The target is an Ig-like domain-containing protein from haplochromine cichlid fishes, and the site is a strand together with its neighbouring loops.

Target sequence: FLSSLFYLSVFFCSLSVPPPQVVNVTDADESVLLPFKTTAVLPQHVTVEWTLTEPTERMVHVYESGNNQPDNQDQDYKDRTEMKEDPLRTGDLSLTLKKPRLTDSGIYTCTVCNKDGHMLLQRVVTLRWKQSAS

The binder is a 119-residue nanobody, starting from: QVQLQESGGGLVQAGGSLRLSCAASGITISGKILAWYRQTPGKQRERIAIISSGNRTEYVDSVKGRFTISRDDAKNTMYLQMNSLIPEDTAVYYCNLYSLEFGQTIMFWGRGTQVTVSS

The two are predicted to dock like this:
Amino acid sequence: FLSSLFYLSVFFCSLSVPPPQVVNVTDADESVLLPFKTTAVLPQHVTVEWTLTEPTERMVHVYESGNNQPDNQDQDYKDRTEMKEDPLRTGDLSLTLKKPRLTDSGIYTCTVCNKDGHMLLQRVVTLRWKQSAS
Amino acid sequence: QVQLQESGGGLVQAGGSLRLSCAASGITISGKILAWYRQTPGKQRERIAIISSGNRTEYVDSVKGRFTISRDDAKNTMYLQMNSLIPEDTAVYYCNLYSLEFGQTIMFWGRGTQVTVSS
């Protein structure tokens, strides 16, 4: 009978990956960091793309083989995004989003692709707008 | 340099079997969650099987009982045994590894291997 209670209350834990990290932001923040740091050795010729994937797909920042690619960026993110220097050498692919807005809320996905378009690494971060306490 | 390399794909007749392998280099699979995904043209990648570091497994209903995910941490390799294949199993199959670095979940992907099941 203890086995029955154990099965009823415990055994339907599904195997799932950890949920995406949540980063909270308010109108008091001058900027917010979407973190992505890795110790993996990255190839030199890759594209790093930060996209808003939910609620709608929007290109947030593109870094390709040593150059930021602002012409591929969604206009709503123009002049508001920054990556650290030498991100492929340091493994720090984090994105700084300046002057955050409520409409920036959503699920962001960073994808590292090789020059053939094959996805190598991926990270998902949820940006959540929180009301400032009064 | 981290690389996940799938092998074992190909053309097979319905009812047949294939065994896929995913060899990892530049990263160890021990302690990590591993999964197989598949993708048909025009659709999103679907996770079909997942295995924990403790060898616990889960499958989507469409492959349960026919597919078996396994891992050999000493060989740094994951496998997918696919039995009783049907044409709906035709897809590109991707190896996937979840790594925790600095409190951050990072997914590593293989290049994919094509599986084609003819009727």

Numbering runs sequentially along each chain, not by an antibody scheme. The binder's CDR3 loop and the framework just after it lie along target Leu120 to Arg123. CDR3 also meets the target loop from Pro35 to Ala40, while CDR2 sits by target Leu15. Every structure and binding outcome here is predicted from a modelled interface, not measured. Each mutant is built from, and compared with, the best design so far.

Should we expect tighter or looser binding after Q104F+I106V?

Prediction: Much looser. In CDR3, Gln104 hydrogen-bonds to the backbone of target Lys37. Phenylalanine still rests against target Pro35 and Arg123 but cannot supply that bond. The shorter Val106 keeps target Phe36 and Leu121 while losing Thr38, and CDR2 sheds contacts too. Either change could be responsible.

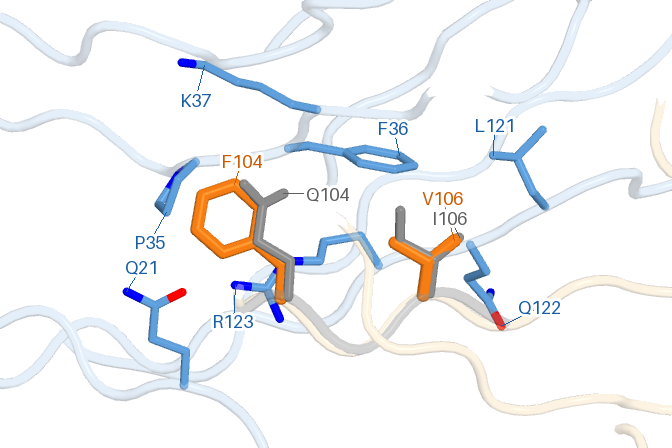
Q104F+I106V beside target Pro35, Phe36, Lys37 and Arg123, with old side chains gray, new ones orange and target residues blue. Only one of the repeated predictions is pictured each time, with dashes for its possible hydrogen bonds; the text goes by what most predictions agree on, which may be fewer bonds.

Is S52V+E101T likely to harm binding?

Prediction: Yes, likely harmful. Glu101 in CDR3 hydrogen-bonds to target Thr38 and Thr39, and threonine, probably too short to do the same, only grazes that loop. In CDR2, Val52 gains contact with target Ser16, but binder Ile50 and Glu58 lose contacts nearby.

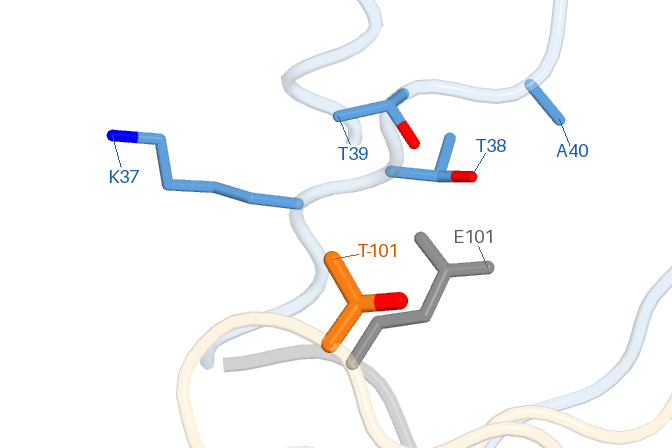
E101T beside target Lys37, Thr38 and Thr39.

Could you say whether R56K+E101K is likely to hurt the interaction?

Prediction: Yes, it likely hurts a great deal. Binder Arg56 normally leans on target Leu15, and lysine preserves its charge. At binder position 101, lysine reverses the charge and cannot accept hydrogen bonds from the target threonines. That is a plausible cause, but the mutant cannot be placed reliably on the target.

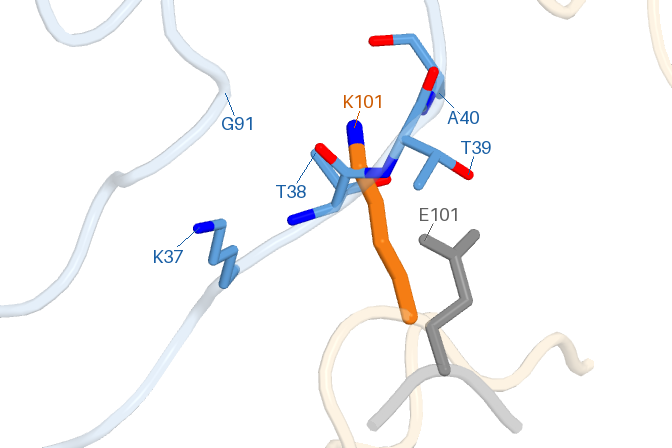
E101K overlaid on the earlier pose, near target Lys37, Thr38 and Thr39.

Is Q104K+F108G expected to retain less affinity than the best design so far?

Prediction: Yes, far less. Lysine removes the amide with which binder Gln104 bonds to the target backbone. Glycine removes the CDR3 ring that covers target Ala40 and Leu121, and may make the loop floppier. No dependable pose emerges to show which loss matters more.

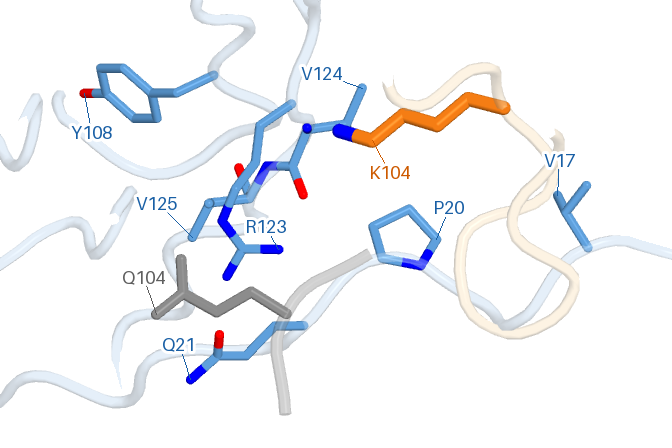
Q104K overlaid on the earlier pose, near target Gln21 and Arg123.

Does R56D+T57S model as a better binder, a worse one or an equivalent?

Prediction: About equivalent, so the starting design stays. These CDR2 changes give up most of their contact with target Leu15, while binder Met107 picks up target Tyr7. Tolerance of a charge reversal suggests that binder Arg56 contributes little.

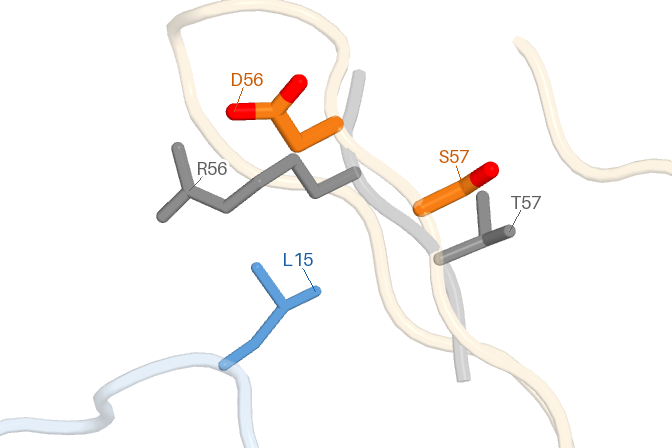
R56D+T57S beside target Leu15.

Would you expect T105H+M107W to be affinity-enhancing, affinity-reducing or neutral?

Prediction: Affinity-reducing. Both CDR3 positions keep their backbone bonds to the target strand at Gln122 and Arg123. His105 adds contact with target Pro18 and a bond to the Pro19 backbone, while Trp107 packs against target Phe11 instead of Gln122. The contacts do not clearly explain the decline.

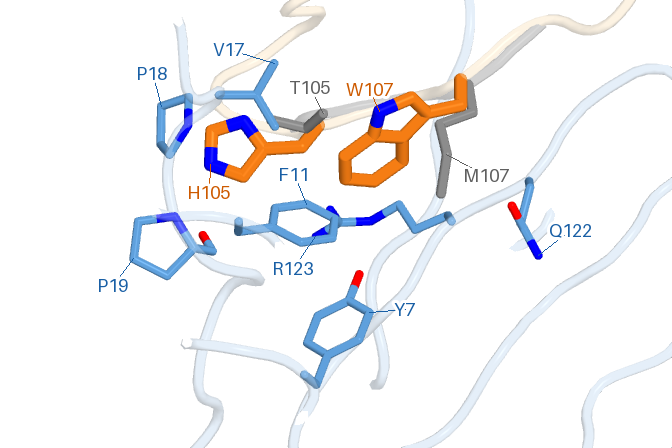
T105H+M107W among target Phe11, Pro18, Pro19 and Gln122.

Is modelled binding tighter or looser after E101P+F102Y?

Prediction: Much looser. Proline removes the binder carboxylate that engages target Thr38 and Thr39, and it restricts the CDR3 backbone. Tyrosine adds a hydroxyl to the ring lying against target Lys37 and Thr39. The mutant's placement is uncertain, so its new contacts are unknown.

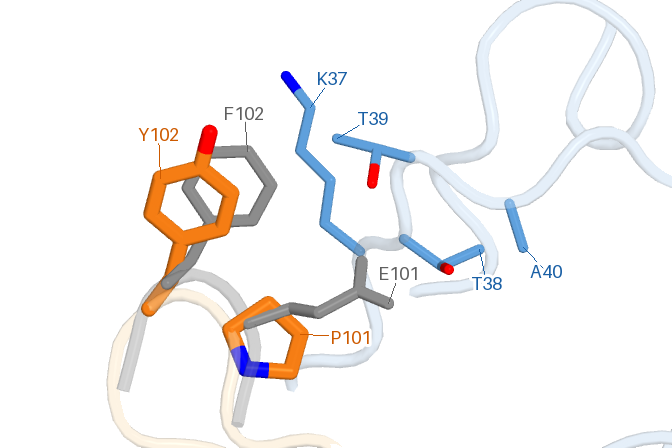
E101P+F102Y overlaid on the earlier pose, beside target Lys37 to Ala40.

Is Y98F+E101Q likely to be harmful to binding?

Prediction: Yes, likely very harmful. Both changes look mild: binder Tyr98, which touches target Val17, loses its hydroxyl, and binder Glu101 becomes a neutral amide of similar size. Yet no trustworthy pose results. The target threonines may prefer a charged acceptor, although the missing hydroxyl could also matter.

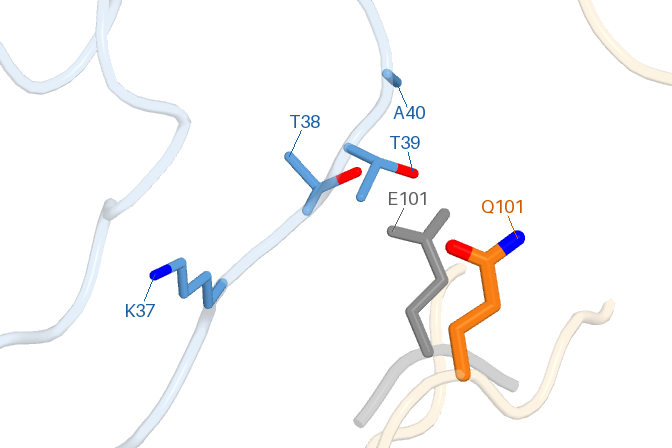
E101Q overlaid on the earlier pose, beside target Thr38 and Thr39.

Can you tell whether E58F+M107Y is likely to hurt the interaction?

Prediction: Yes, it likely hurts badly. Glu58 in CDR2 touches target Ser14 and bonds to the backbone of target Leu15, a bond phenylalanine's side chain cannot make. Tyrosine replaces a flexible methionine with a rigid ring beside target Gln122. With no reliable model of this complex, the cause stays open.

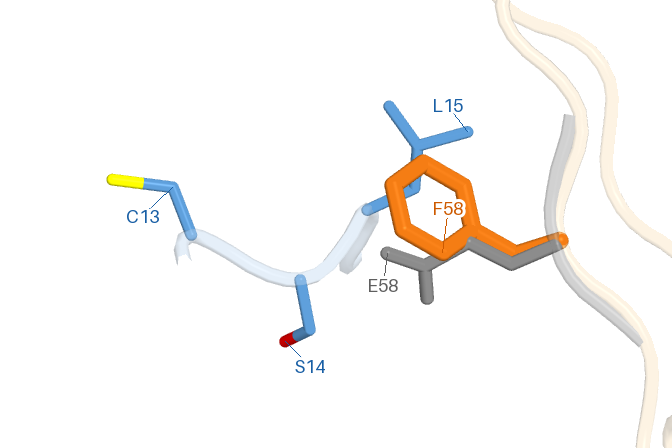
E58F overlaid on the earlier pose, near target Cys13, Ser14 and Leu15.

Is F102Y+T105D predicted to keep less affinity than the best design so far?

Prediction: Yes, it keeps less. Binder Tyr102 meets target Lys37 and Thr39 just as phenylalanine does. Binder Asp105 retains the backbone bond to target Arg123 and adds contact with Pro18. These contacts leave the loss unexplained, though threonine generally suits an extended backbone better than aspartate does.

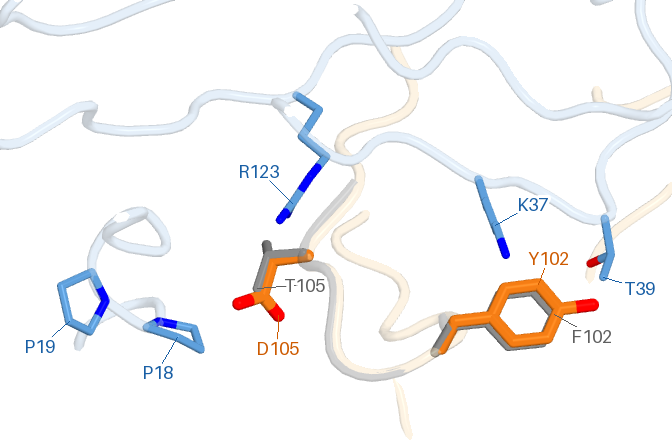
F102Y+T105D among target Pro18, Lys37, Thr39 and Arg123.

Should we expect tighter or looser binding after E58P+T105N?

Prediction: Much looser. Binder Pro58 still touches target Leu15 but loses the hydrogen bond to it and the contact with Ser14. Binder Asn105 keeps its backbone bond to target Arg123 and reaches Pro18. The nanobody shifts, perhaps because either change strains the local backbone.

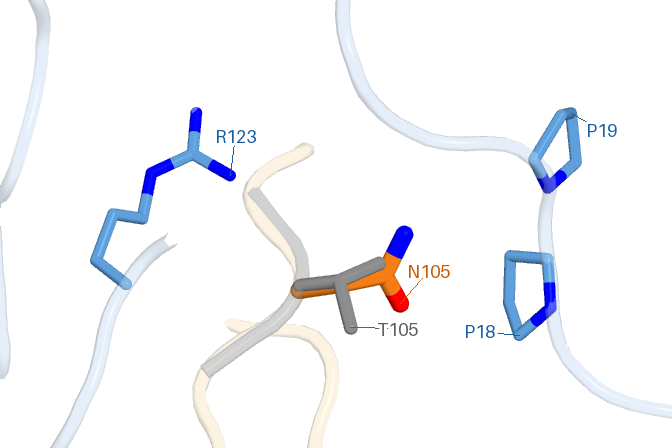
T105N beside target Pro18, Pro19 and Arg123.

Is S52T+T57E likely to harm binding?

Prediction: No, likely beneficial, and both changes are carried forward. The old CDR2 residues merely brush target Leu15. Now Thr52 brushes target Ser16, and Glu57 has no lasting contact. The benefit may be indirect: binder Tyr37 and Arg47 engage target Val10, and binder Glu58 hydrogen-bonds to target Ser14, while binder Ile50 and Arg56 leave Leu15.

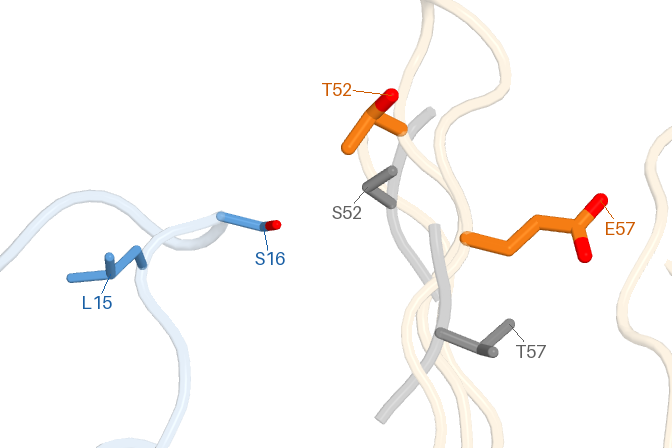
S52T+T57E near target Leu15 and Ser16.

Could you say whether F102Y+M107F is likely to hurt the interaction?

Prediction: Yes, it likely hurts. In the best design so far, binder Met107 nestles against target Val10, Phe11 and Gln122. Phe107 keeps only Gln122, and binder Trp109 loses its packing against target Leu120. Binder Tyr102 retains the old contacts, but its hydroxyl may carry a cost of its own.

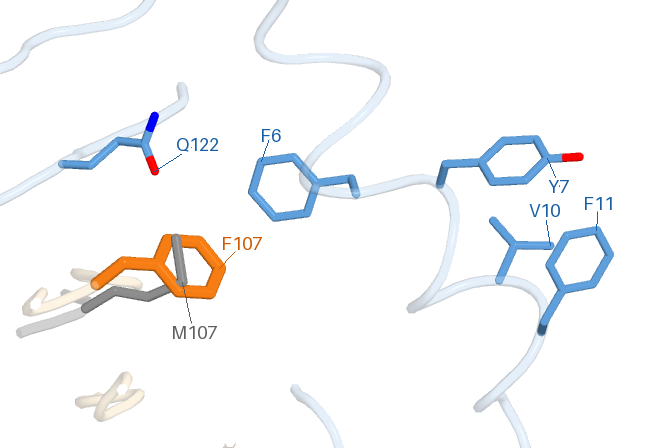
M107F beside target Val10, Phe11 and Gln122.

Is Y98E+M107F expected to retain less affinity than the best design so far?

Prediction: No, it holds more, and both changes are kept. In CDR3, Glu98 gives up tyrosine's contact with target Val17 and only skims Pro18. Phe107 keeps just the backbone bond to target Gln122, and the binder's recently gained contacts with target Val10 and Ser14 disappear. None of this explains the gain. Since M107F also appears in the previous mutant, the accompanying change evidently matters.

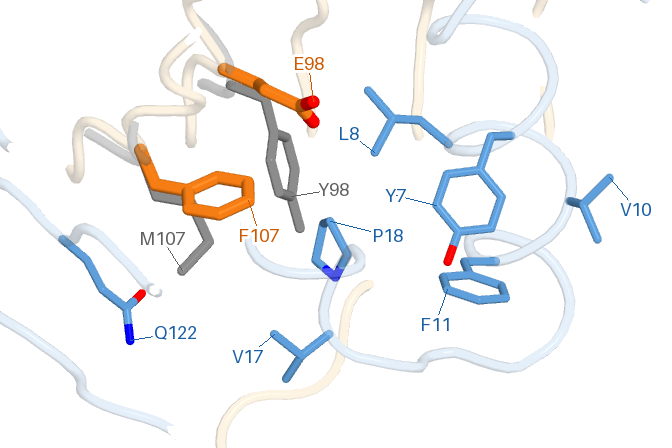
Y98E+M107F among target Val10, Val17, Pro18 and Gln122.

Does E101S+F102W model as a better binder, a worse one or an equivalent?

Prediction: A far worse binder. Serine is probably too short to reproduce binder Glu101's bonds to target Thr38 and Thr39, and tryptophan may crowd the spot against target Lys37. Both ideas rest on the old contacts, because the mutant finds no convincing position.

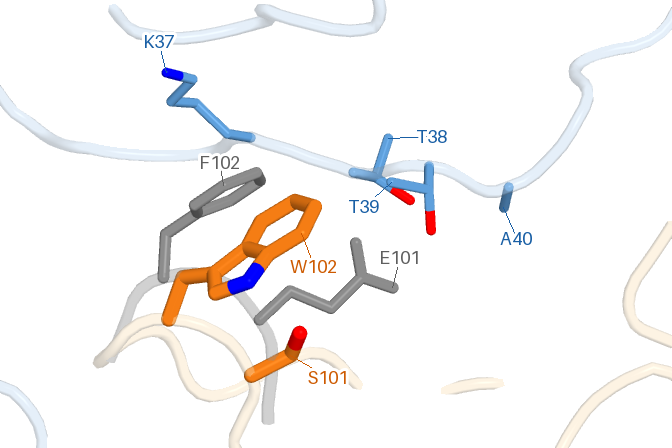
E101S+F102W overlaid on the earlier pose, beside target Lys37 to Ala40.

Would you expect T52N+I106R to be affinity-enhancing, affinity-reducing or neutral?

Prediction: Strongly affinity-reducing. Binder Ile106 occupies a largely nonpolar patch formed by target Phe36, Thr38 and Leu121, which probably suits a long, charged arginine poorly. The nanobody adopts a different pose, with Arg106 making no consistent contact and the previously unengaged position 52 meeting target Leu102.

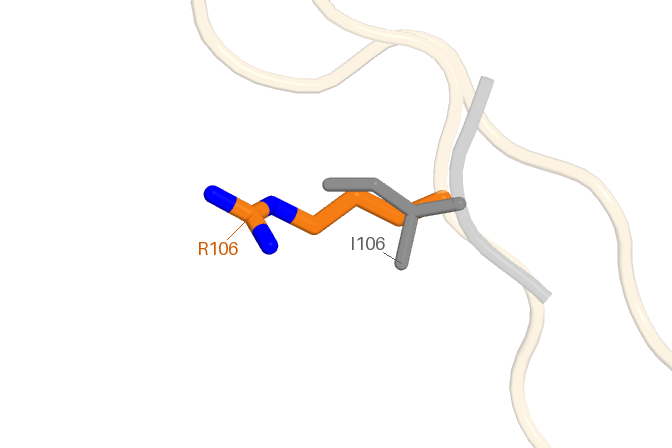
I106R, with the earlier binder laid onto the mutant's pose.

Is modelled binding tighter or looser after G26F+I106N?

Prediction: Looser. Binder Asn106 keeps target Phe36 and bonds to the Lys37 backbone, but loses Thr38 and Leu121 as the pose shifts. A polar bond may be poor compensation for nonpolar packing here. Position 26, in CDR1, has no stable target contact before or after, though an indirect effect remains possible.

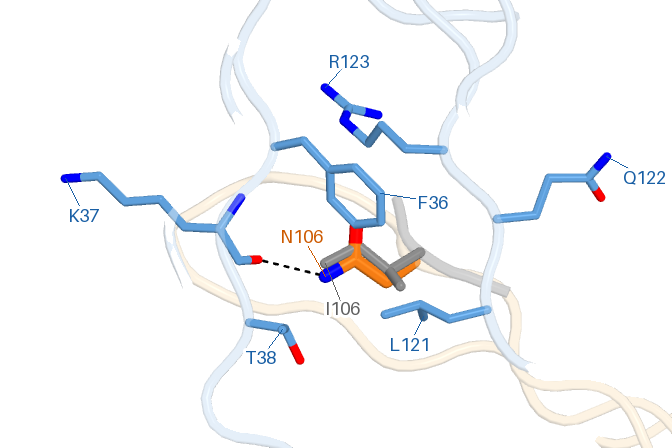
I106N among target Phe36, Lys37, Thr38 and Leu121.

Is L34N+G54D predicted to be affinity-enhancing, affinity-reducing or neutral?

Prediction: Affinity-enhancing, and both changes are kept. Neither position 34 in CDR1 nor position 54 in CDR2 holds a contact with the target, before or after. The nanobody shifts, and its framework Arg111 comes to rest on target His118. The polar replacements may adjust how the loops sit, but the contacts do not show how.

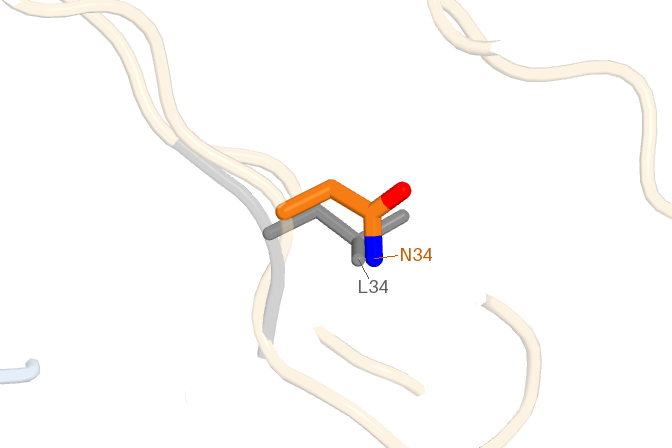
L34N in the binder, with no target residue close enough to draw.

The best design overall combines L34N+S52T+G54D+T57E+Y98E+M107F. It is predicted to bind far better than the starting design, with a confidently modelled interface.

Final sequence: QVQLQESGGGLVQAGGSLRLSCAASGITISGKINAWYRQTPGKQRERIAIITSDNREEYVDSVKGRFTISRDDAKNTMYLQMNSLIPEDTAVYYCNLESLEFGQTIFFWGRGTQVTVSS

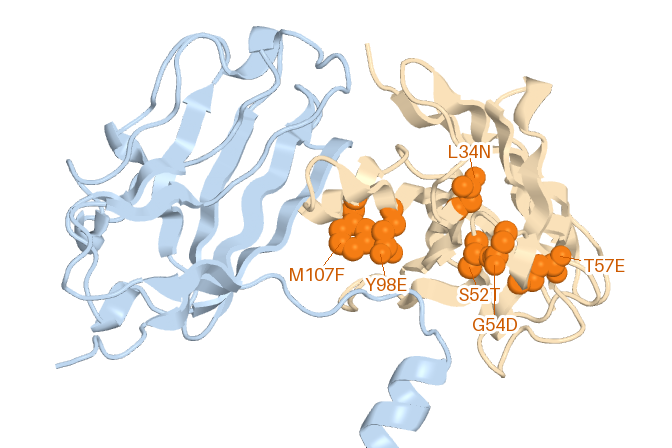
The final complex, with the target pale blue, the binder pale orange and side chains that differ from the start as orange spheres.

The predictions favor a binder that preserves the core of CDR3. They point to a carboxylate at Glu101 for target Thr38 and Thr39, a plain aromatic ring at Phe102 against target Lys37, and an amide at Gln104 for that lysine's backbone. They also favor nonpolar Ile106 and Phe108 over target Phe36, Ala40 and Leu121. Binder positions 105, 107 and 109 fasten to the target strand through backbone bonds, with threonine preferred at 105 and methionine or phenylalanine workable at 107, depending on context. At the edges of the final model, binder Glu58 touches target Leu15, and binder Arg111 forms a salt bridge with target Asp116.

The predictions discourage replacing binder Glu101 or Glu58, enlarging Phe102, stripping the ring from Phe108, or making position 106 smaller, polar or charged. Because every change is tested in a pair, these preferences are inferences. Overall, the models favor leaving the central hydrogen bonds and nonpolar packing intact, and trying polar or acidic side chains at positions with little direct contact.